The target is an acetyltransferase of the GNAT family from Pseudomonadota. Its binding site is made up of a glycine-containing loop, a second short stretch of loop and the helical residues that follow each.

Target sequence: MTYRITTDLDDMDFSVIHGFIANSYWARGIPETTLRKALENSLCFAVLTAEGELVAFARMITDRATFAYLADVFVLESYRGLGLSKKMMSAILAHQDLQGLRRMMLATKDAHGLYKQFGFEAIAEPDRLMQYLRPNVYQAAD

The starting design is a helical minibinder of 67 residues: NVTMATVEELRAQWEGYREGGDLEALKQEVDNVLNRADFQGAPPEVMEALRSFYREVLAAAEERRRQ

Co-folded model of the target and the binder:
């Protein structure tokens, strides 16, 4: 089966992306307008089938000059086990706008084996990273 | 490493889950094994067996949700 990678948002089925991410543990309930804004301000990667169906996705939050954060990586269930995550990571690391960055970061629950192959490693001094977390930001106000 | 023996062990567990066990838990376990095998570059025959089994589990989980 032939797959291609695109960074053109016009090639990406937003309903598929939102359907997955809004049901994820890290972004449950994200509004469509919020996610659309996020995609429009990021460098997004998608894997498409020959028929143009989106089956994998990744989003690089980046200034394309100094820093990037890899977010929202997924592969649809029926397309797992085909090496698509590796294919996306290869395309990400080869992208001209992502060369020369001082740091690329990500957070992962269970995919350390994937990212380690691409040069990612645990942060030596994690206490130097701080966050302002709003855990209920996507919940409806009741 | 993920091998054909791993796939056989997972299939043996499925009989209990299929008859009323926690099928969503089995789906997650098979998903985790499939991804680990994929990331490690397991042999094609192992990957094909895992994908085939995972599709069976996905179909079973979907059928139970509809009922």
């Amino acid at each position: 089966m032939t797959y291609r990678i695109t960074t053109d948002l016009d090639d990406m089925d937003f309903s598929v992306i939102h359907g997955f991410i809004a049901n994820s543990y890290w972004a449950r309930g994200i509004p469509e307008t919020t996610l659309r804004k996020a995609l429009e301000n990021s460098l997004c990667f998608a894997v498409l089938t020959a028929e143009g169906e989106l089956v994998a996705f990744a989003r690089m939050i980046t200034d394309r000059a100094t820093f990037a954060y890899l977010a929202d990586v997924f592969v649809l269930e029926s397309y797992r086990g085909l090496g698509l995550s590796k294919k996306m990571m290869s395309a990400i690391l080869a992208h001209q706008d992502l060369q020369g960055l001082r740091r690329m970061m990500l957070a992962t629950k269970d995919a350390h084996g994937l990212y380690k192959q691409f040069g990612f490693e645990a942060i030596a001094e994690p206490d130097r990273l701080m966050q302002y977390l709003r855990p209920n930001v996507y919940q409806a106000a009741d | 490493n993920v091998t054909m023996a791993t796939v056989e062990e997972l299939r043996a567990q499925w009989e209990g889950y299929r008859e009323g066990g926690d099928l969503e838990a089995l789906k997650q376990e098979v998903d985790n094994v499939l991804n680990r095998a994929d990331f490690q570059g397991a042999p094609p025959e192992v990957m094909e067996a895992l994908r085939s089994f995972y599709r069976e589990v996905l179909a079973a989980a979907e059928e139970r949700r509809r009922q």

On the target, the main loop runs through E77, S78, Y79, R80, G81, L82 and G83 and leads into helical S85 and K86. The other part of the site comprises loop residues D110 and A111 and helical G113, L114 and Q117. The binder meets this surface with its second and third helices.

All structures and effects on binding described here are computed predictions, with none measured in a laboratory. Each design edits the best binder so far, called the template, and is compared with it. Edits are carried forward only when a design becomes the new template.

Introducing R51F into the starting design is predicted to lower binding to the target sharply. In helix 3, the binder's R51 hydrogen bonds to the backbone of target R80 and rests against target G81 and L82. With phenylalanine there, the binder cannot be placed reliably. The ring has no hydrogen bond donor, which suggests that bulk alone cannot stand in for arginine's link to the loop.

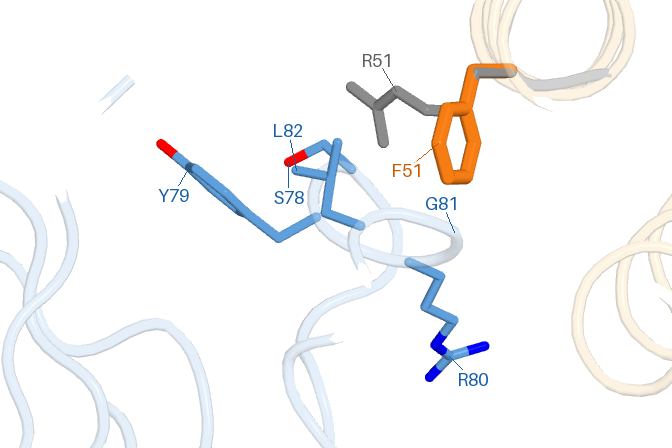
R51F overlaid on the template's pose, with the old side chain in gray, the new one in orange and target residues S78 to L82 in blue. The close-ups each come from a single predicted structure, whose polar contacts are dashed; only those that persist from model to model count as bonds in the text.

Once N35Q and L58R are made, the modelled interaction with the target is badly undermined. In the template, N35 in helix 2 only grazes target R80, while L58 in helix 3 lies against target E77. Arginine might seem a natural partner for that glutamate, but no dependable complex emerges, and the effects of the two edits cannot be separated.

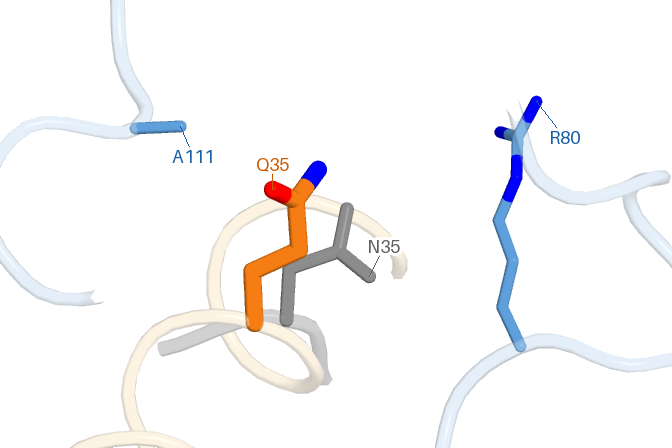
N35Q overlaid on the template's pose, with target R80 and A111.

When L58Q alone is introduced into the template, predicted binding declines steeply. Glutamine is close to leucine in size but polar, and the binder no longer finds a convincing position. The likely reading is that the binder's L58 supplies a nonpolar surface for the carbon stem of target E77, which an amide reproduces poorly.

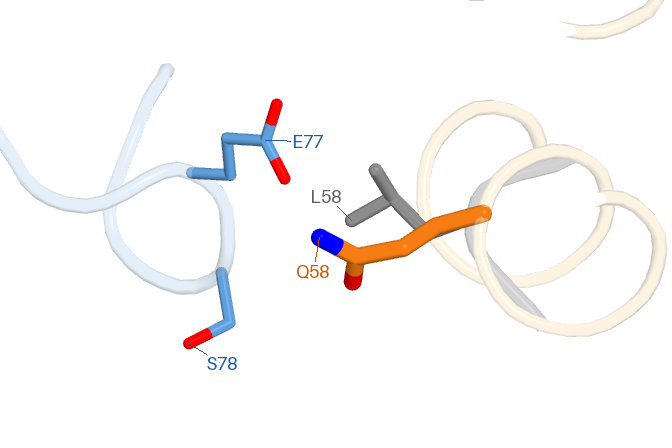
L58Q overlaid on the template's pose, beside target E77 and S78.

The model says D38L greatly weakens the interface with the target. The binder's D38, in helix 2, sits against target G81 and hydrogen bonds to the backbone of target G83. The leucine variant has no trustworthy bound structure. Glycine-rich loops often expose backbone NH groups that suit a carboxylate, and leucine would probably cover these without satisfying them.

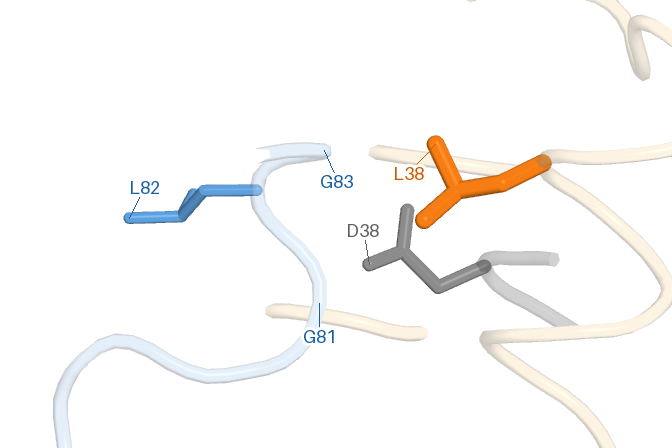
D38L with target G81, L82 and G83.

As a variant of the template, G41D is predicted to be a stronger binder. G41, in the binder's loop after helix 2, makes only glancing contact with target K86, whereas aspartate forms a salt bridge with it. Pairing a nearby positive charge plausibly accounts for the gain. This design becomes the template.

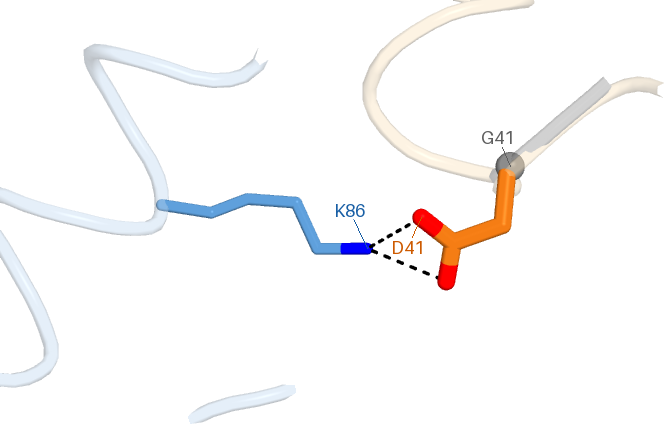
G41D beside target K86.

With F39W, binding to the target rises, per the model. The binder's F39, near the end of helix 2, lies against target A111 and L114 and makes backbone hydrogen bonds to target K86 and Q117. Tryptophan keeps the same partners, so the contacts alone do not explain the gain, though its larger ring may cover the nonpolar patch more fully. The template now carries G41D and F39W.

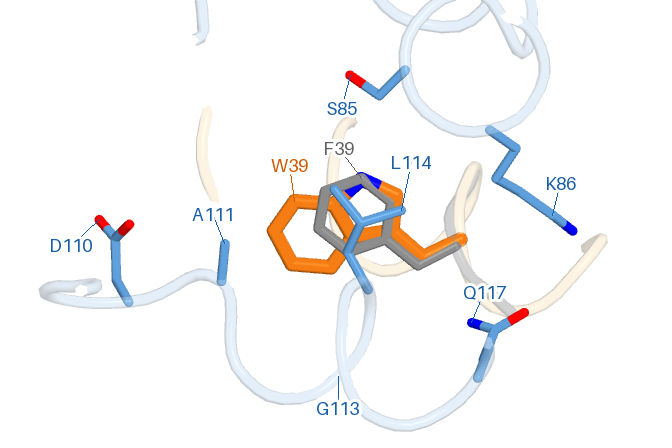
F39W among target K86, A111, L114 and Q117.

Introducing L26F together with W39F is expected to lower binding. Binder position 26, in helix 2, has no lasting contact with the target as either residue. Phenylalanine at 39 keeps tryptophan's partners, while the binder's D38 loses a hydrogen bond that it makes to the backbone of target L82 in the template. Undoing F39W is a likely cause of the decline, although L26F may contribute.

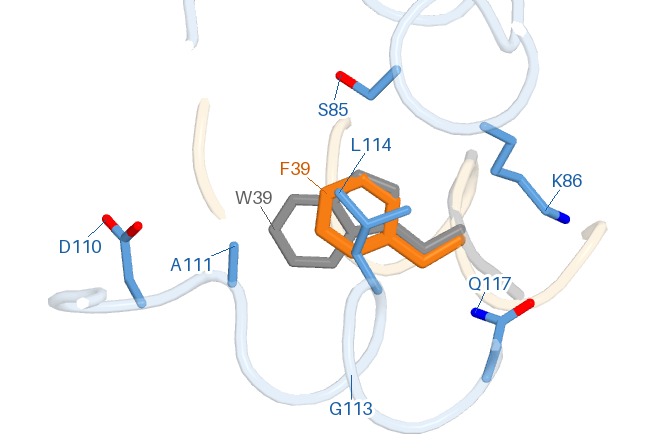
W39F with target K86, A111, L114 and Q117.

Once K27S and N32V are made, the computed interaction is severely undermined. The binder's K27, in helix 2, forms a salt bridge with target E77 that the short, neutral serine cannot keep. Valine at 32 gives up a faint contact with target D110, and the bond from binder D38 to the target L82 backbone also disappears. The lost charge pair is the most obvious suspect, but neither edit is tested alone.

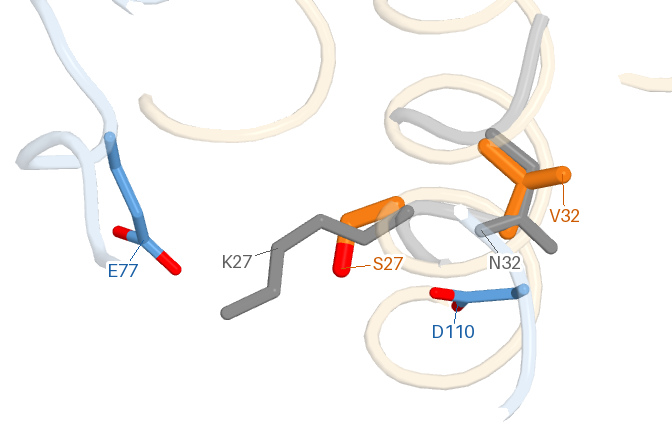
K27S and N32V with target E77 and D110.

When D38E and Y54H are introduced into the template, predicted binding declines. Glutamate at 38 keeps the hydrogen bonds to the backbone of target L82 and G83 and adds bonds with target G81 and K86. In helix 3, the binder's Y54 brushes target E77 and R80, and histidine brushes only E77. Elsewhere, binder W39 and L58 gain contact with target G113 and S78 respectively, but binder R51 loses its bond to the target R80 backbone. That loss may outweigh the additions, and either edit could be responsible.

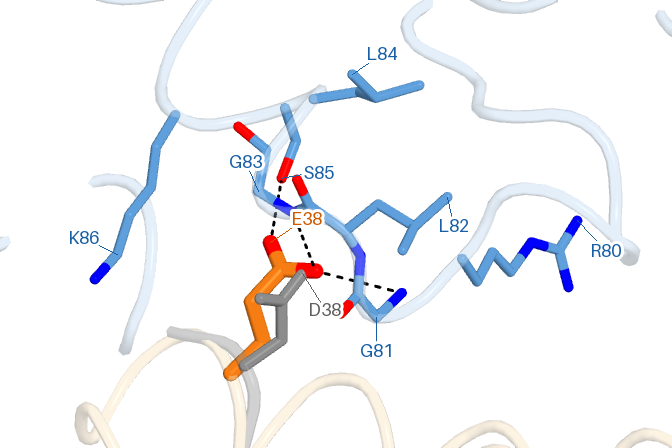
D38E along target residues R80 to K86.

The model says D31T with L58A weakens the interface drastically. In helix 2, the binder's D31 lies against target R80 and forms a salt bridge with it, while binder L58 covers target E77. Threonine lacks the charge and alanine most of the reach, and the variant has no reliable placement. Both losses could matter, in unknown proportions.

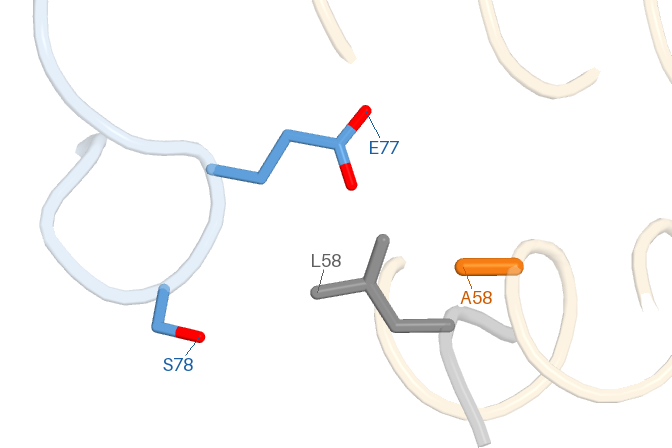
L58A beside target E77 and S78.

As a variant of the template, W39V is a weaker binder in the prediction. Valine still touches target L114, picks up G113 and keeps the backbone hydrogen bond to Q117. It loses tryptophan's contact with target A111 and the backbone bond to K86. A small hydrophobic side chain seems to do only part of the work of an aromatic ring.

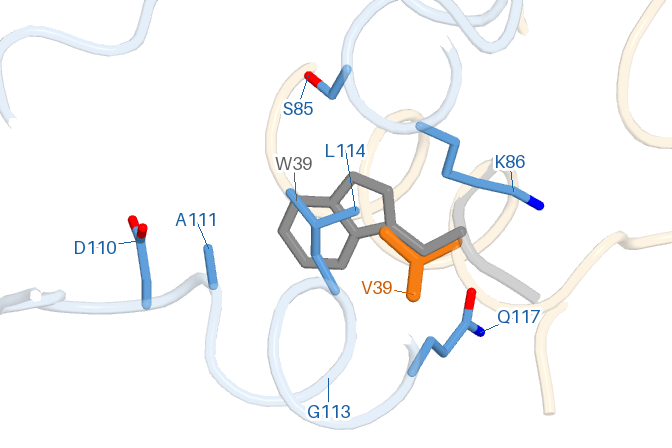
W39V among target A111, G113, L114 and Q117.

With W39D, modelled binding drops a long way. Both backbone hydrogen bonds, to target K86 and Q117, survive, as does contact with L114, and the binder's D38 gains a backbone bond to K86. Contact with target A111 is lost. Valine loses it too at less cost, so the further penalty probably comes from setting a charged group against a nonpolar surface.

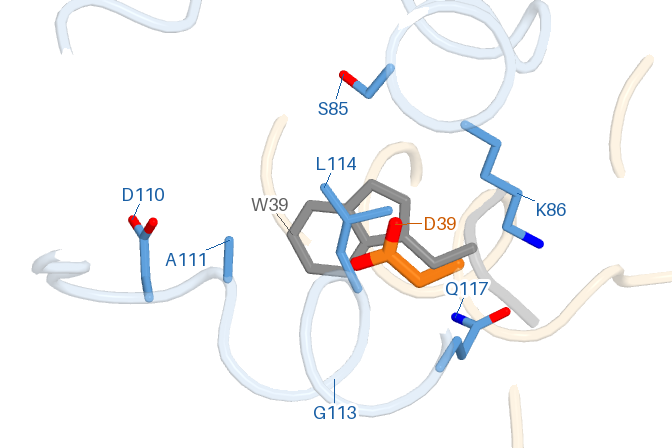
W39D with target K86, A111, L114 and Q117.

Introducing R51T is predicted to lower binding greatly. No credible complex is found once threonine replaces the arginine that bonds to the target R80 backbone and lies along G81 and L82. Threonine can donate a hydrogen bond but is much shorter. Taken with R51F, this suggests that the position needs both reach and a donor at the tip, and perhaps the positive charge.

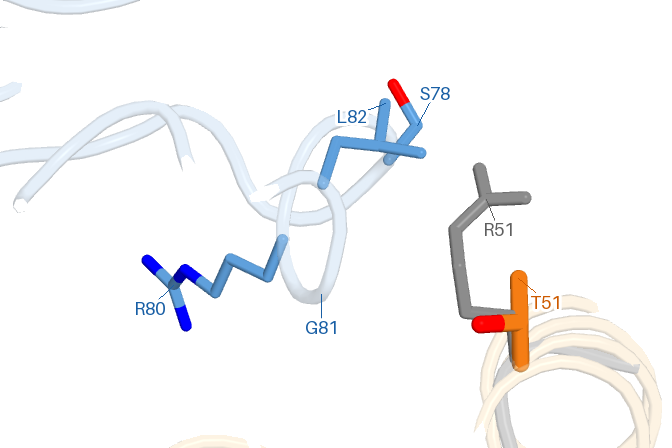
R51T overlaid on the template's pose, with target S78, R80, G81 and L82.

Once L34A is made, the predicted interaction is heavily undermined. The binder's L34, in helix 2, presses against target R80 and G81, whereas alanine reaches only G81 and the whole binder shifts. Binder D31 loses its salt bridge with target R80, binder D38 loses its contact with target G81 and its bond to L82, and binder E24 ends up near the similarly charged target E77. New hydrogen bonds from binder D31 and N35 to the backbone of target G81 and S85 do not make up for this. The leucine appears to hold its polar neighbours in register.

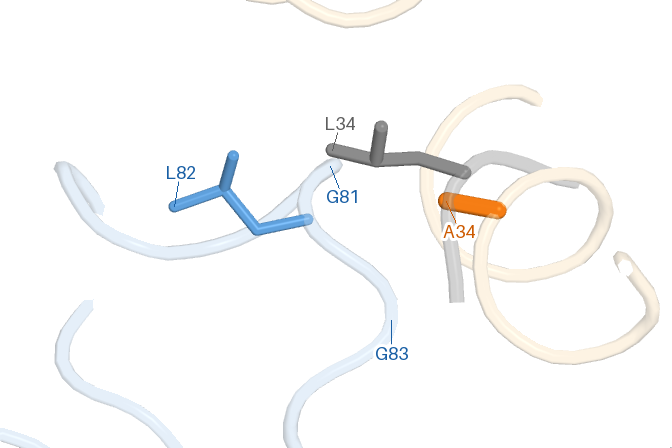
L34A with the template overlaid on the variant's pose, beside target G81, L82 and G83.

When K27R and D38T are introduced into the template, computed binding declines. Arginine at 27 keeps the salt bridge with target E77 and lies against it, but also brings its charge close to target R80. Threonine at 38 gives up aspartate's hold on target G81, L82 and G83, making only a backbone hydrogen bond to K86. Binder W39, Y54 and L58 gain contacts with target G113, E77 and S78 respectively. Charge repulsion, the loosened loop or both may explain the net loss.

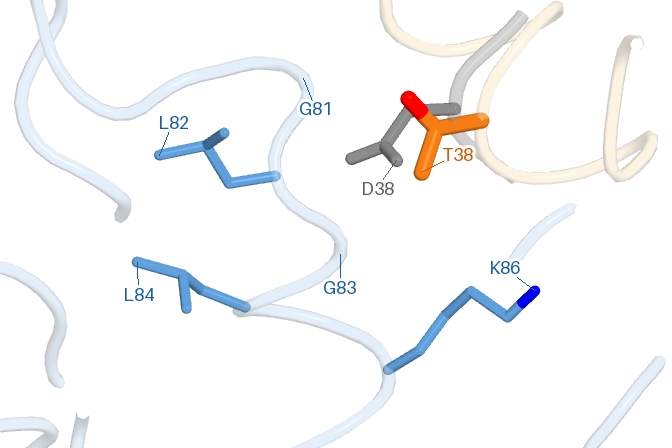
D38T with target G81, L82, G83 and K86.

The model says W39Q weakens the interface by a wide margin. Glutamine keeps contact with target L114 and the backbone bond to Q117, but loses A111 and K86. The binder's D38 gains a backbone bond to target K86 while losing its bond to L82. Since neutral glutamine, like aspartate, costs more than valine, polarity seems to be the trouble here even without a charge.

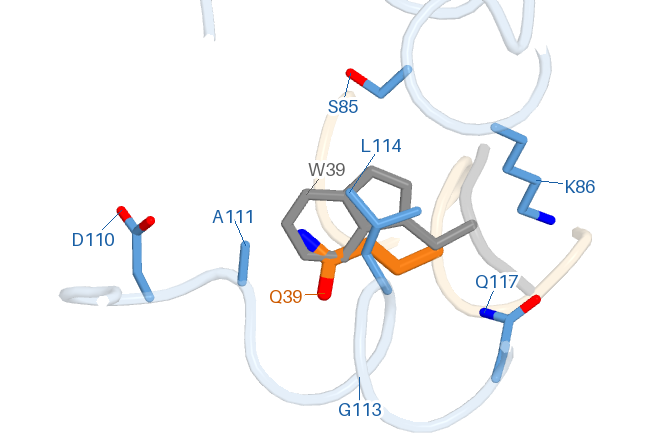
W39Q among target K86, A111, L114 and Q117.

As a variant of the template, Q40M with R55L is expected to be a stronger binder. Neither Q40 in helix 2 nor R55 in helix 3 contacts the target consistently. Methionine now lightly touches target G113 and Q117, and leucine just reaches target S78. Binder R51 and Y54 gain hydrogen bonds to the backbone of target S78 and E77 respectively, although R51 leaves target G81 and binder D31 comes near the like charge of E77. The benefit may come from a small resettling against the loop, and it cannot be assigned to one edit. Both are carried into the template.

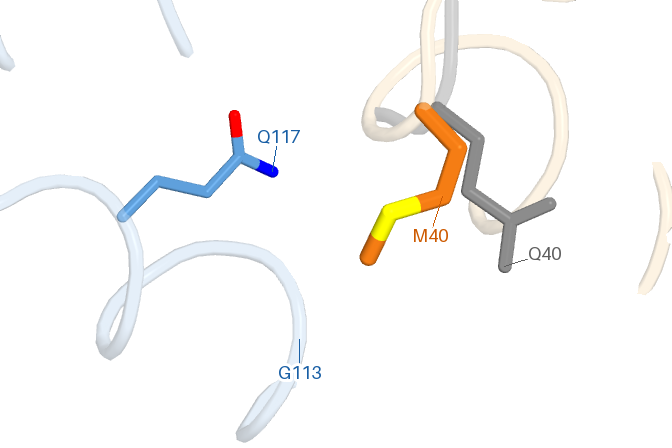
Q40M beside target G113 and Q117.

With D38E alone on this template, binding drops, per the model. Glutamate keeps aspartate's bonds to the backbone of target L82 and G83, adds bonds to the G81 backbone and to S85, and lies against G83 as well as G81. Binder W39 gains contact with target G113, and binder D31 is no longer close to target E77. These changes look favourable and do not explain the result. The longer, more flexible side chain may simply cost more to fit into the loop.

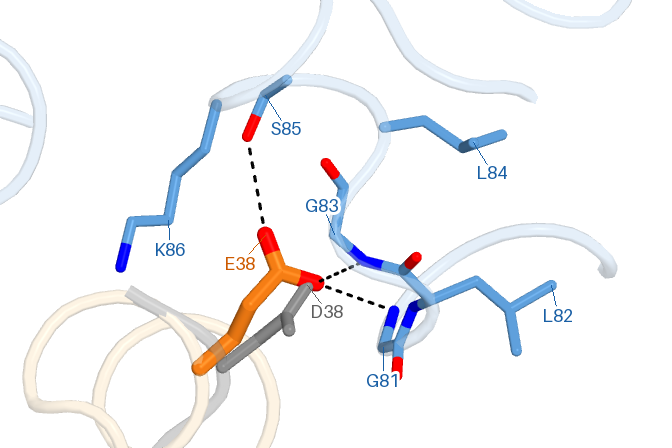
D38E along target residues G81 to K86.

The best design overall carries F39W, Q40M, G41D and R55L, and is predicted to bind far better than the starting design, with a confidently modelled interface.

Its sequence is: NVTMATVEELRAQWEGYREGGDLEALKQEVDNVLNRADWMDAPPEVMEALRSFYLEVLAAAEERRRQ

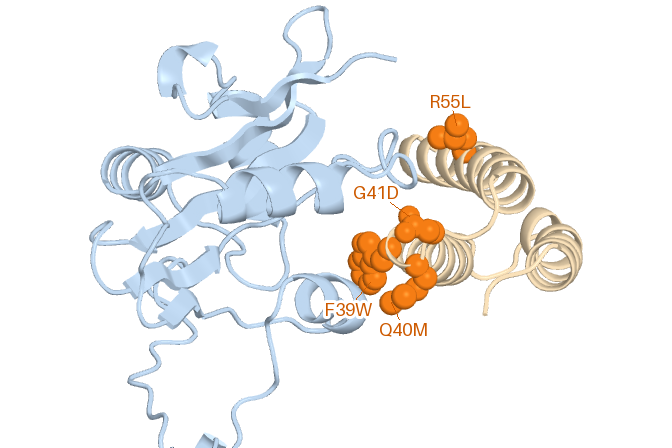
The whole final complex, with the target in pale blue, the binder in pale orange and the side chains that differ from the start as orange spheres.

The predictions favor a binder that grips the target loop from E77 to G83, much of it through the backbone. That calls for aspartate at binder position 38 and arginine at 51, with leucine at 34 against target R80 and G81 and leucine at 58 against target E77 and S78. On the neighbouring patch of target A111 and L114, they favor a large aromatic residue at binder position 39, with tryptophan ahead of phenylalanine.

Around this core, the preferred design pairs binder K27, D31 and D41 with target E77, R80 and K86 respectively, though only position 41 is tested by itself. Methionine at 40 and leucine at 55 are favored as a pair at the rim. The predictions argue against small or, above all, polar residues at 39, shortening L34, making 58 polar, and replacing R51 or D38, even when a substitute such as glutamate at 38 shows more contacts.